The target was an acyl carrier protein from Bacteroidales: MTREDIIAKVNSLLAEEFEIEESEFAPDANLKDTLQLDSINLVDLIALVQFNYKVTIPVEDLKKIQTFDNLYDYIFEHQAA

The starting binder was an antibody Fv: VH: QVQLVQSGAEVKKPGSSVKVSCKASGGSSFNEEVSWVRQAPGQGLEWMGWIFPLLDTTNYAQKFQGRVIITADESSNTAYMELNSLKSEDTAVYYCAKLEFIRDEDGGITGVTGLEIWGQGTMVTVSS VL: DIVLTQTPLSLPVSLGDQASISCRSSQSFVDRRGETNLHWYLQKPGQSPKLLIYKVSNRASGVPDRFSGSGSGTDFTLKISRVEAEDLGVYFCSQLLDNGIVTFGAGTKLELK

Here is the predicted structure of the unmutated complex.
Amino acid sequence: MTREDIIAKVNSLLAEEFEIEESEFAPDANLKDTLQLDSINLVDLIALVQFNYKVTIPVEDLKKIQTFDNLYDYIFEHQAA
Amino acid sequence: QVQLVQSGAEVKKPGSSVKVSCKASGGSSFNEEVSWVRQAPGQGLEWMGWIFPLLDTTNYAQKFQGRVIITADESSNTAYMELNSLKSEDTAVYYCAKLEFIRDEDGGITGVTGLEIWGQGTMVTVSS
Amino acid sequence: DIVLTQTPLSLPVSLGDQASISCRSSQSFVDRRGETNLHWYLQKPGQSPKLLIYKVSNRASGVPDRFSGSGSGTDFTLKISRVEAEDLGVYFCSQLLDNGIVTFGAGTKLELK
Repeated sequence: MTREDIIAKVNSLLAEEFEIEESEFAPDANLKDTLQLDSINLVDLIALVQFNYKVTIPVEDLKKIQTFDNLYDYIFEHQAA
Repeated sequence: QVQLVQSGAEVKKPGSSVKVSCKASGGSSFNEEVSWVRQAPGQGLEWMGWIFPLLDTTNYAQKFQGRVIITADESSNTAYMELNSLKSEDTAVYYCAKLEFIRDEDGGITGVTGLEIWGQGTMVTVSS
Repeated sequence: DIVLTQTPLSLPVSLGDQASISCRSSQSFVDRRGETNLHWYLQKPGQSPKLLIYKVSNRASGVPDRFSGSGSGTDFTLKISRVEAEDLGVYFCSQLLDNGIVTFGAGTKLELK
């Protein structure tokens, strides 16, 4: 998938899963603050990415994923061809 | 196996503060949520708050808001709970406890357990 | 917000009895994945609590199959099919809520008659 396709799909999935308007998903917005992440819904995020993109996010890599841009980049870089 | 080892028992005066440590060993780094739970003598369990070190987020029970500070040092795999303005009713055993990720057969995370790994507890006695 | 009420508070048994402990929440809560994060713990004297059952009915690692959990909505039950001596202690239900708040029931003491 292209990066643009990833952005469109993941934002739609996140908006539905977390019940938040896509208009709040600025590329430089903080992911944890925007999604109000805690231990339960962080798992929802990880599972959503694994299920839809077949990308496993190791726990140690979560520190690298602070913004929505970081999330899109991570998926783009780790997706299978 | 992950183990949580807490600092030793403390005796404190009213009005002082206590800081209890909880070190993870024998497993992965301190990445999952860590809760602090206390138990007064002969009483039930009382949740105080949690920290999620990876996201640098905390949440405190309303009863302890303003008196409790929960922190973590990822480099040493240690979480801390500091309780200020101690009163005699704060006499309790203080536990740290950690949930675990549930994994599917491919290693993907599908959920979390309850508080599966508990520290041994730290007795804090507040008396004059 | 959510209060967990356990009954009974004390449950005298003989070894080999079936035991049943109730946990009732003041209101229903289901997370975004459709899961109820209602858990059961056992605390033996002088020990830390131990997770027995998570998310209503799932046994934690190493928990014998004589322990089972069930329930939905606001009513939940822990059953022990045949009480053994190592099962004596205080059982707590607990619920994890949407904003990460954790609450505990007051406990049920399982003790010999």

The site spanned helical residues Glu17, Phe18, Lys32, Ser39, Ile40, Leu42, Val43, Asp44, Ile46, Ala47, Val59, Glu60, Leu62 and Lys63, and loop residues Leu37, Asp38 and Thr56 to Pro58. Binder residues carry H: (heavy chain) or L: (light chain), numbered sequentially along each; unprefixed residues are the target's. All structures and outcomes here were predicted by computer, and none was measured. Each trial was compared with the parent, the best design up to then.

## Trial 1

L:N37H changed an asparagine in CDR-L1 of the starting design, which could not be placed reliably on the target. With this edit, the binder's predicted hold tightened, and the variant became the parent. L:His37 lay against Ile40, its ring probably offering that hydrophobic side chain a broader surface than an amide could.

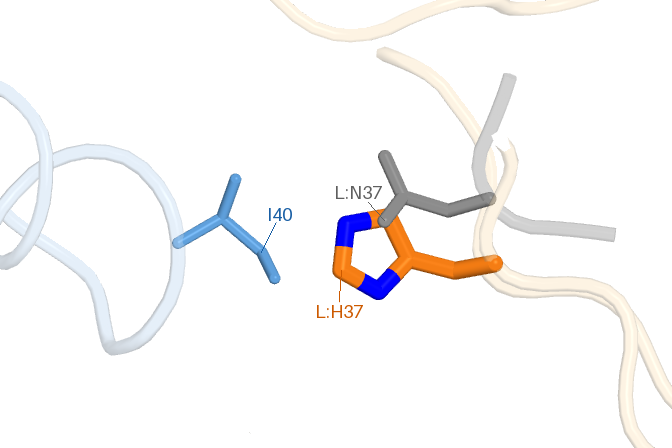
L:N37H beside Ile40, with the old side chain gray, the new one orange and target residues blue. The close-ups each come from a single predicted structure, whose polar contacts are dashed; the text follows the consensus of the predictions, so the two can differ.

## Trial 2

L:H37Y replaced the histidine resting on Ile40. The predicted outcome for binding was no real change, and the parent stayed. Tyrosine met Ile40 too, suggesting that either flat ring could cover it.

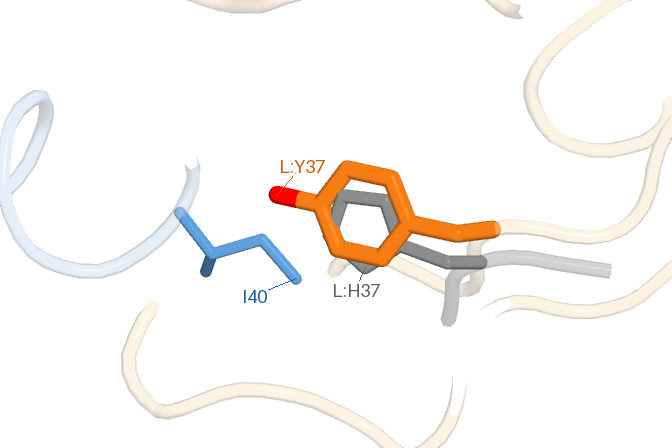
L:H37Y beside Ile40.

## Trial 3

H:D56L, H:L99Y, H:R103N and L:R33L were made together. H:Asp56 had grazed Lys32 and H:Leu99 had grazed Ser39, while H:Arg103 lay against Val59 and L:Arg33 against Val43 and Asp44. The set reduced predicted binding and was dropped. The variant had no dependable placement. Removing a positive charge beside Asp44 may have hurt, but no edit was tested separately.

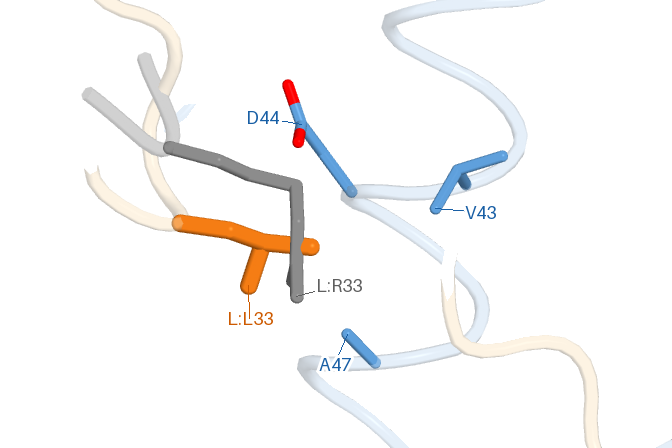
L:R33L with Val43, Asp44 and Ala47.

## Trial 4

H:L55I altered a CDR-H2 leucine that rested on Lys32 and Leu37, with a backbone hydrogen bond to Lys32. It counted as neutral for predicted binding and was not kept. Isoleucine preserved these contacts, as might be expected of a similarly sized hydrophobe. A new salt bridge between L:Arg32 and Glu19 brought no net gain.

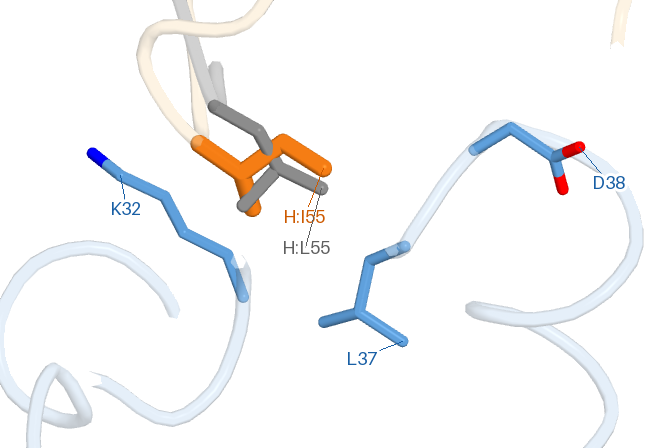
L55I on the heavy chain, with Lys32, Leu37 and Asp38.

## Trial 5

H:R103Y replaced the CDR-H3 arginine lying against Val59. Under this edit, modelled binding was better, and it was carried forward. Tyrosine only brushed Val59, so the contacts did not explain the gain. An uncharged ring may simply have suited this hydrophobic neighborhood better.

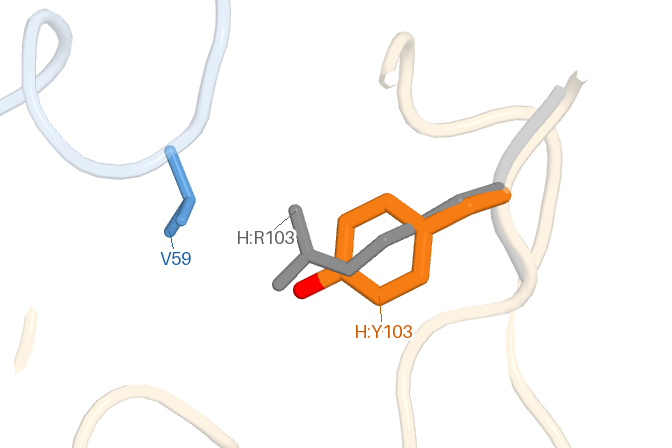
H:R103Y beside Val59.

## Trial 6

This trial combined H:G107N, H:T113V, L:N99G and L:G100D. H:Gly107 had skimmed Thr56 and Pro58, and L:Gly100 had skimmed Asp38; the other two made no lasting target contact. With all four present, the predicted grip tightened, and they entered the parent.

H:Asn107 hydrogen-bonded to Gln50, and L:Gly99 made a backbone hydrogen bond to Asp38. L:Asp100 settled against Asp38 and Ser39, hydrogen-bonding to the serine's side chain and backbone despite the like charge nearby. H:Val113 stayed out of contact. H:Leu99 and H:Phe101 closed on Ser39, the latter also on Val43, while H:Glu33 lost its bond to Ser39 and H:Asn31 left Val59. The new hydrogen bonds plausibly helped, though credit belonged to the set.

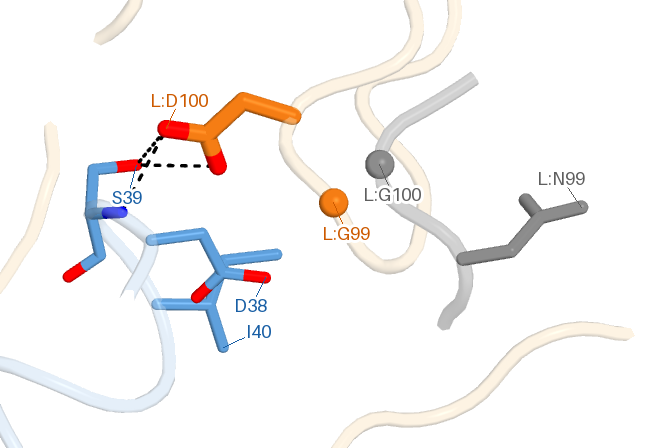
L:G100D and L:N99G with Asp38, Ser39 and Ile40.

## Trial 7

H:E33Q removed the charge from a CDR-H1 residue at the fringe of Ser39. The variant did essentially nothing to predicted binding and was set aside. Glutamine made no lasting contact, and H:Leu54 slipped off Val59. The glutamate apparently contributed little in this parent.

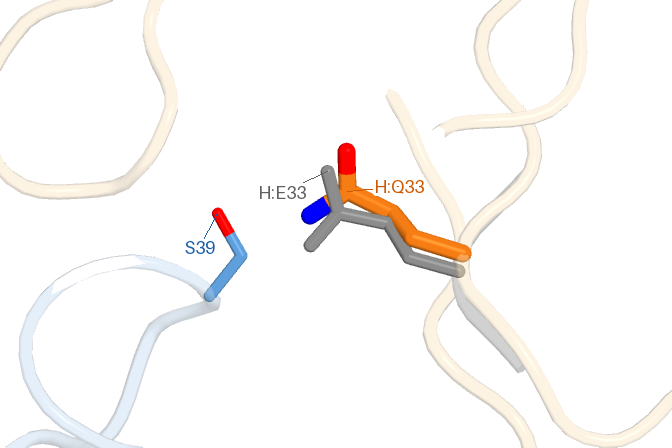
H:E33Q near Ser39.

## Trial 8

The edits were H:F52Y, H:D56R, H:V112T and L:D100E. H:Phe52 had rested on Leu42 and H:Val112 on Ser39, H:Asp56 had grazed Lys32, and L:Asp100 had hydrogen-bonded to Ser39. The combination lost heavily in predicted binding and was discarded.

L:Glu100 remained near the negative Asp38 without the bonds to Ser39, perhaps because it was too long. H:Tyr52 reached Ser39 as well as Leu42, but H:Arg56 made no lasting contact and H:Thr112 only skimmed Ser39 and Val43. H:Leu99 left Ser39, and H:Phe101 shifted from it toward Val59 and Leu62. Disruption around the serine was a likely, though unisolated, cause.

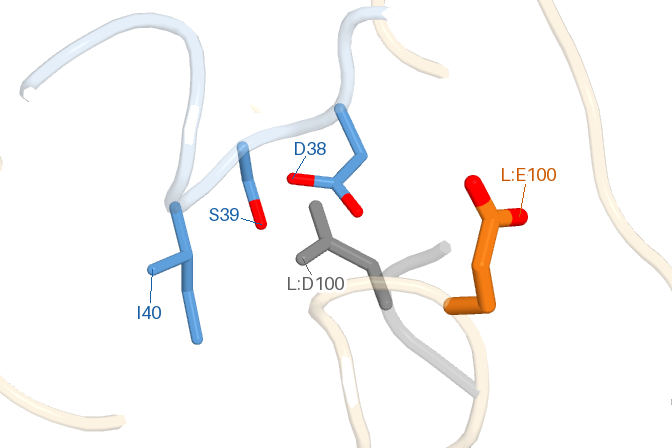
L:D100E with Asp38, Ser39 and Ile40.

## Trial 9

H:D106Y changed a CDR-H3 aspartate with a backbone hydrogen bond to Thr56. Computed binding was about the same, so the parent stood. Tyrosine kept the bond, presumably because it did not depend on the side chain.

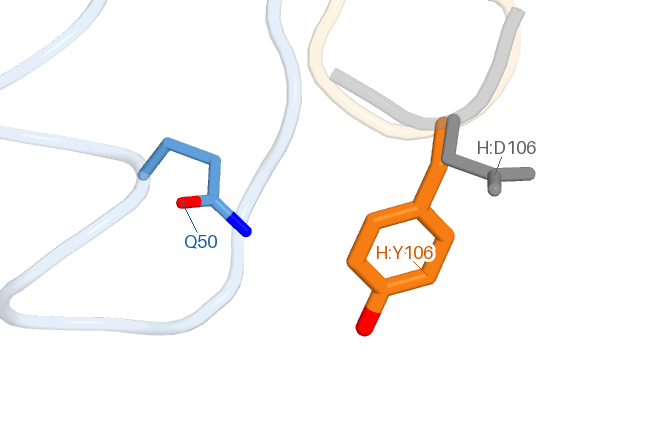
H:D106Y near Gln50.

## Trial 10

H:D106V, H:G111N, L:R32T and L:R33K were combined. H:Asp106 had bonded to Thr56, and H:Gly111 had brushed Val43. Both arginines had formed salt bridges with Asp44, and L:Arg32 also lay against Glu17, hydrogen-bonding to its backbone. With these edits, the predicted hold loosened sharply, and none was kept. No reliable pose emerged. Disturbing the arginine pair or crowding Val43 could each have been responsible.

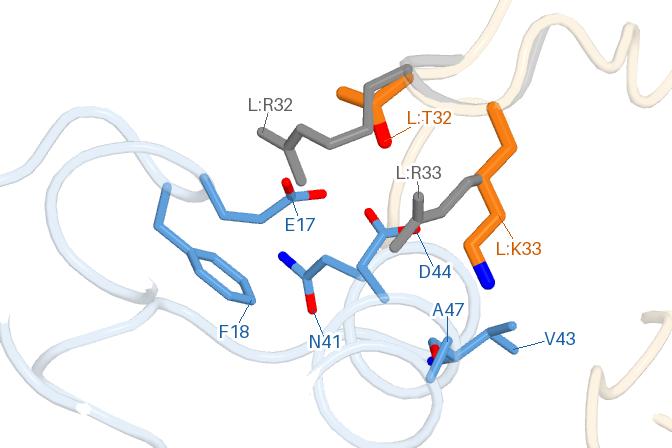
L:R33K and L:R32T laid onto the parent's pose, with Glu17, Val43 and Asp44 among the target residues drawn.

## Trial 11

L:D31W, L:R32N, L:L96I and L:D100R all altered the light chain. L:Asp31 and L:Leu96 had rested on Ile40, L:Arg32 had engaged Glu17 and Asp44, and L:Asp100 had bonded to Ser39. The predicted outcome was a decline, and the parent remained.

L:Trp31 and L:Ile96 still met Ile40, while L:Asn32 had only a hydrogen bond to Asp44. L:Arg100 gained a salt bridge with Asp38 but gave up Ser39, around which the heavy-chain contacts rearranged. Pairing charges at Asp38 apparently could not offset the combined losses.

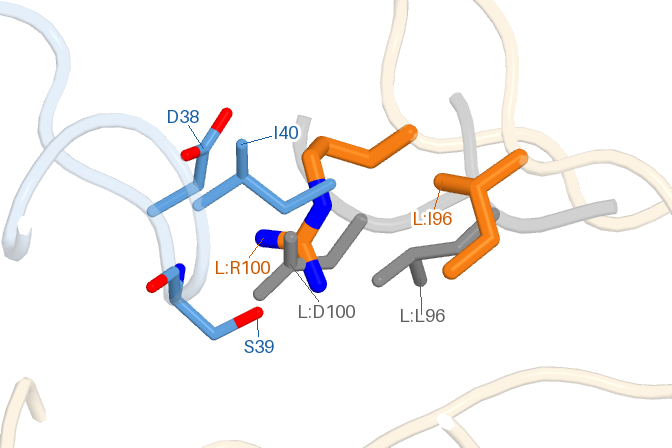
L:D100R and L:L96I with Asp38, Ser39 and Ile40.

## Trial 12

H:L99E replaced a CDR-H3 leucine lying against Ser39. It greatly reduced modelled binding and was rejected. The glutamate hydrogen-bonded to Ser39, as did H:Glu33, and H:Asn31 bonded to Lys63. However, H:Phe101 came off Ser39 and Val43, and H:Leu54 off Val59. Burying a charge and losing nonpolar contact probably cost more than the new bonds returned.

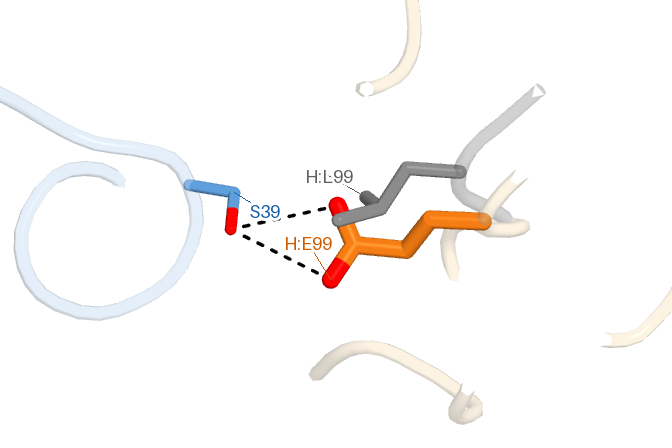
H:L99E beside Ser39.

## Trial 13

L:R32Y removed the arginine that bonded to the backbone of Glu17 and paired with Asp44. It was a loser for predicted binding and was not kept. Tyrosine merely leaned on Asp44. This acidic patch seemed to prefer a long, positive side chain, consistent with the declines in the sets containing threonine or asparagine here.

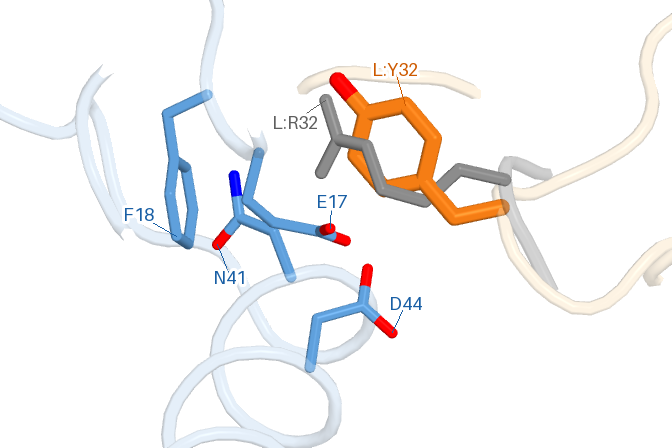
L:R32Y with Glu17, Phe18, Asn41 and Asp44.

## Trial 14

H:F52P, H:T57V, H:F101R and L:L97I were made at once. H:Phe52 had covered Leu42, and H:Phe101 had covered Ser39 and Val43; H:Thr57 and L:Leu97 had only grazed Lys32 and Ile40, respectively. Under these edits, computed binding was far worse, and the parent stayed. The binder could no longer be placed with confidence. Stripping both aromatic rings from a largely hydrophobic helix face was a plausible cause, though proline may also have distorted CDR-H2.

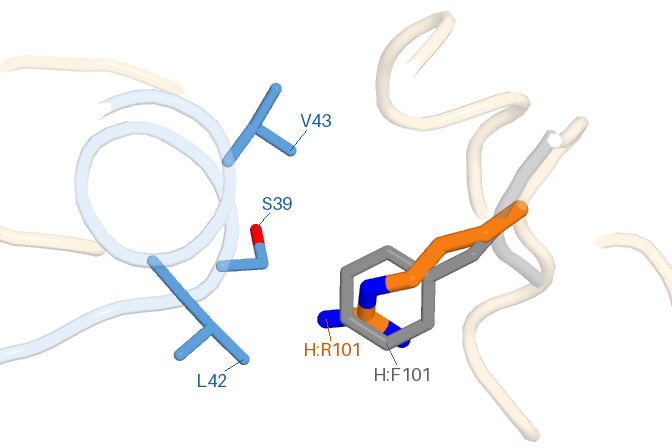
H:F101R laid onto the parent's pose, with Ser39, Leu42 and Val43.

## Trial 15

H:G108A added a methyl group to a CDR-H3 glycine that skimmed Thr56. With it, the predicted hold tightened greatly, and the variant became the parent.

Alanine lightly touched Ile46 and the stretch from Thr56 to Val59. Next door, H:Asn107 gained a backbone-to-backbone hydrogen bond with Val59 and a hydrogen bond to Glu60. H:Asp106 traded its bond to Thr56 for close contact, while H:Leu99 left Ser39 and H:Phe101 left Val43. The methyl probably filled a shallow hollow and steadied the loop in a shape that matched the target's backbone.

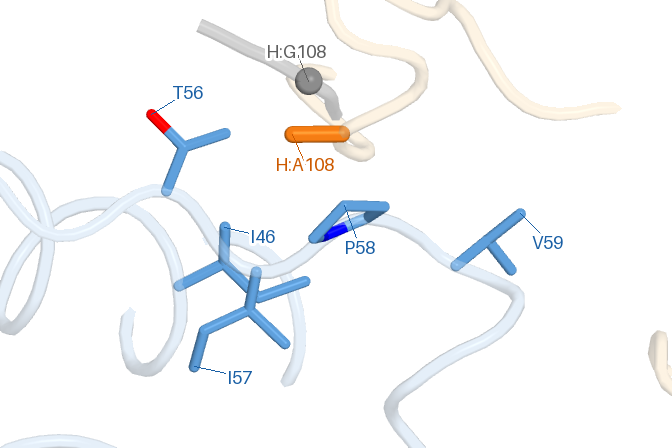
H:G108A with Ile46, Thr56, Ile57, Pro58 and Val59.

## Trial 16

The edits were H:L54M, H:D56S, H:F101I and H:N107D. H:Leu54 had rested on Leu62 and Lys63, and H:Phe101 on Ser39. H:Asp56 had a backbone hydrogen bond to Lys32, and H:Asn107 bonded to Val59 and Glu60. The predicted outcome was a steep decline, and the set was dropped.

H:Met54 added contact with Val59 and H:Ile109 with Leu42, but H:Ser56 lost Lys32 and H:Ile101 scarcely reached Ser39. H:Asp107 kept the backbone bond to Val59 while losing Glu60, possibly through charge repulsion. The blame could not be apportioned.

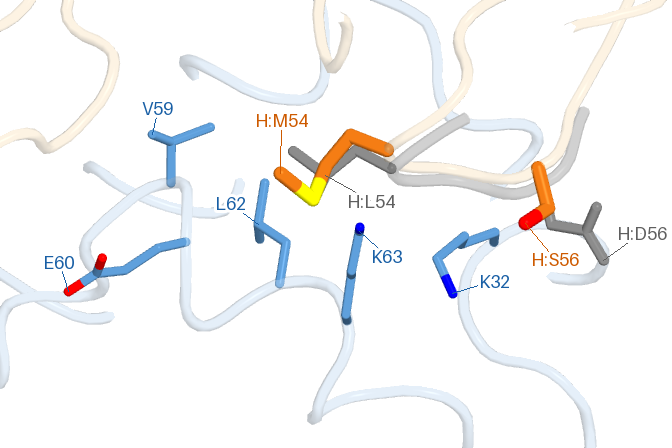
H:L54M and H:D56S with Lys32, Val59, Glu60, Leu62 and Lys63.

## Trial 17

H:I109L changed the CDR-H3 isoleucine resting on Val59. The variant reduced predicted binding and was set aside. Leucine turned to Leu42 and Ile46 instead, suggesting that isoleucine's branching close to the backbone mattered for staying on Val59.

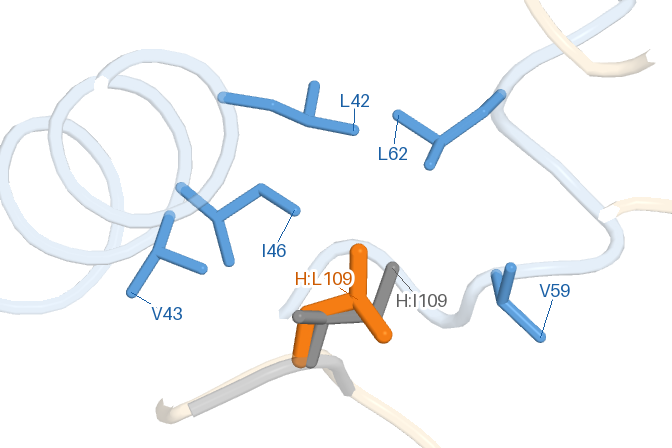
H:I109L with Leu42, Val43, Ile46, Val59 and Leu62.

## Trial 18

L:D100I replaced the aspartate that sat beside Asp38 and hydrogen-bonded to Ser39. It came out a loser for modelled binding and was not kept. Isoleucine made no lasting contact, and H:Val112 left Ser39, although H:Phe52 reached Asp38 and L:Asp98 moved away from that like charge. The bonds to Ser39, also missing with glutamate and arginine here, seemed worth more than relief from repulsion.

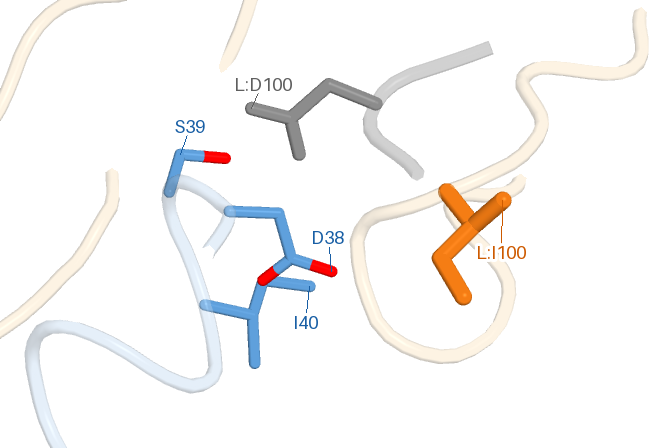
L:D100I with Asp38, Ser39 and Ile40.

## The final design and the target's preferences

The best design came from trial 15 and carried L:N37H, L:N99G, L:G100D, H:R103Y, H:G107N, H:G108A and H:T113V. Its interface was confidently modelled, and its predicted binding was far better than the start's.

Its sequence was: VH: QVQLVQSGAEVKKPGSSVKVSCKASGGSSFNEEVSWVRQAPGQGLEWMGWIFPLLDTTNYAQKFQGRVIITADESSNTAYMELNSLKSEDTAVYYCAKLEFIYDEDNAITGVVGLEIWGQGTMVTVSS VL: DIVLTQTPLSLPVSLGDQASISCRSSQSFVDRRGETHLHWYLQKPGQSPKLLIYKVSNRASGVPDRFSGSGSGTDFTLKISRVEAEDLGVYFCSQLLDGDIVTFGAGTKLELK

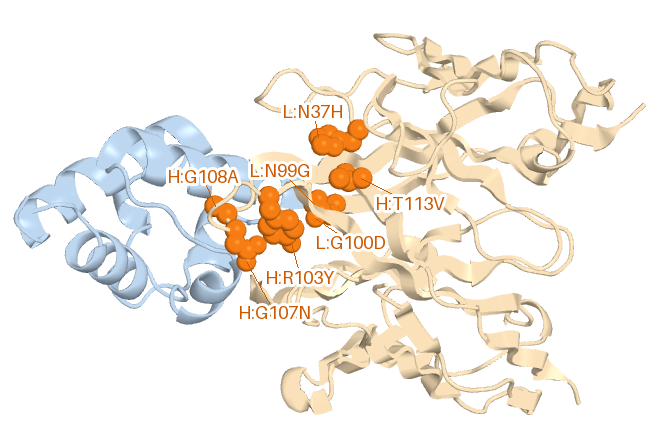
The whole final complex, with the target pale blue, the binder pale orange and side chains that differ from the start as orange spheres.

On the light chain, the predictions favored a ring at L:37 against Ile40, flanked by L:Asp31 and L:Leu96, and a short hydrogen-bond acceptor, aspartate, at L:100 for Ser39. They also favored arginines at L:32 and L:33 facing the acidic patch around Asp44, although only L:Arg33 retained its salt bridge in the final model.

Around Val59, they favored tyrosine at H:103, alanine at H:108 and isoleucine at H:109, with H:Asn107 bonding to Val59 and Glu60. H:Phe52 covered Leu42, and H:Phe101 and H:Val112 covered Ser39, though these were never edited alone. H:Leu54 met Leu62 and Lys63, framework H:Glu74 paired with Lys63, and either leucine or isoleucine served at H:55 against Lys32 and Leu37.

The predictions argued against a negative charge at H:99, leucine at H:109, loss of the arginine at L:32, and giving up the Ser39 hydrogen bonds at L:100 to avoid the like charge of Asp38.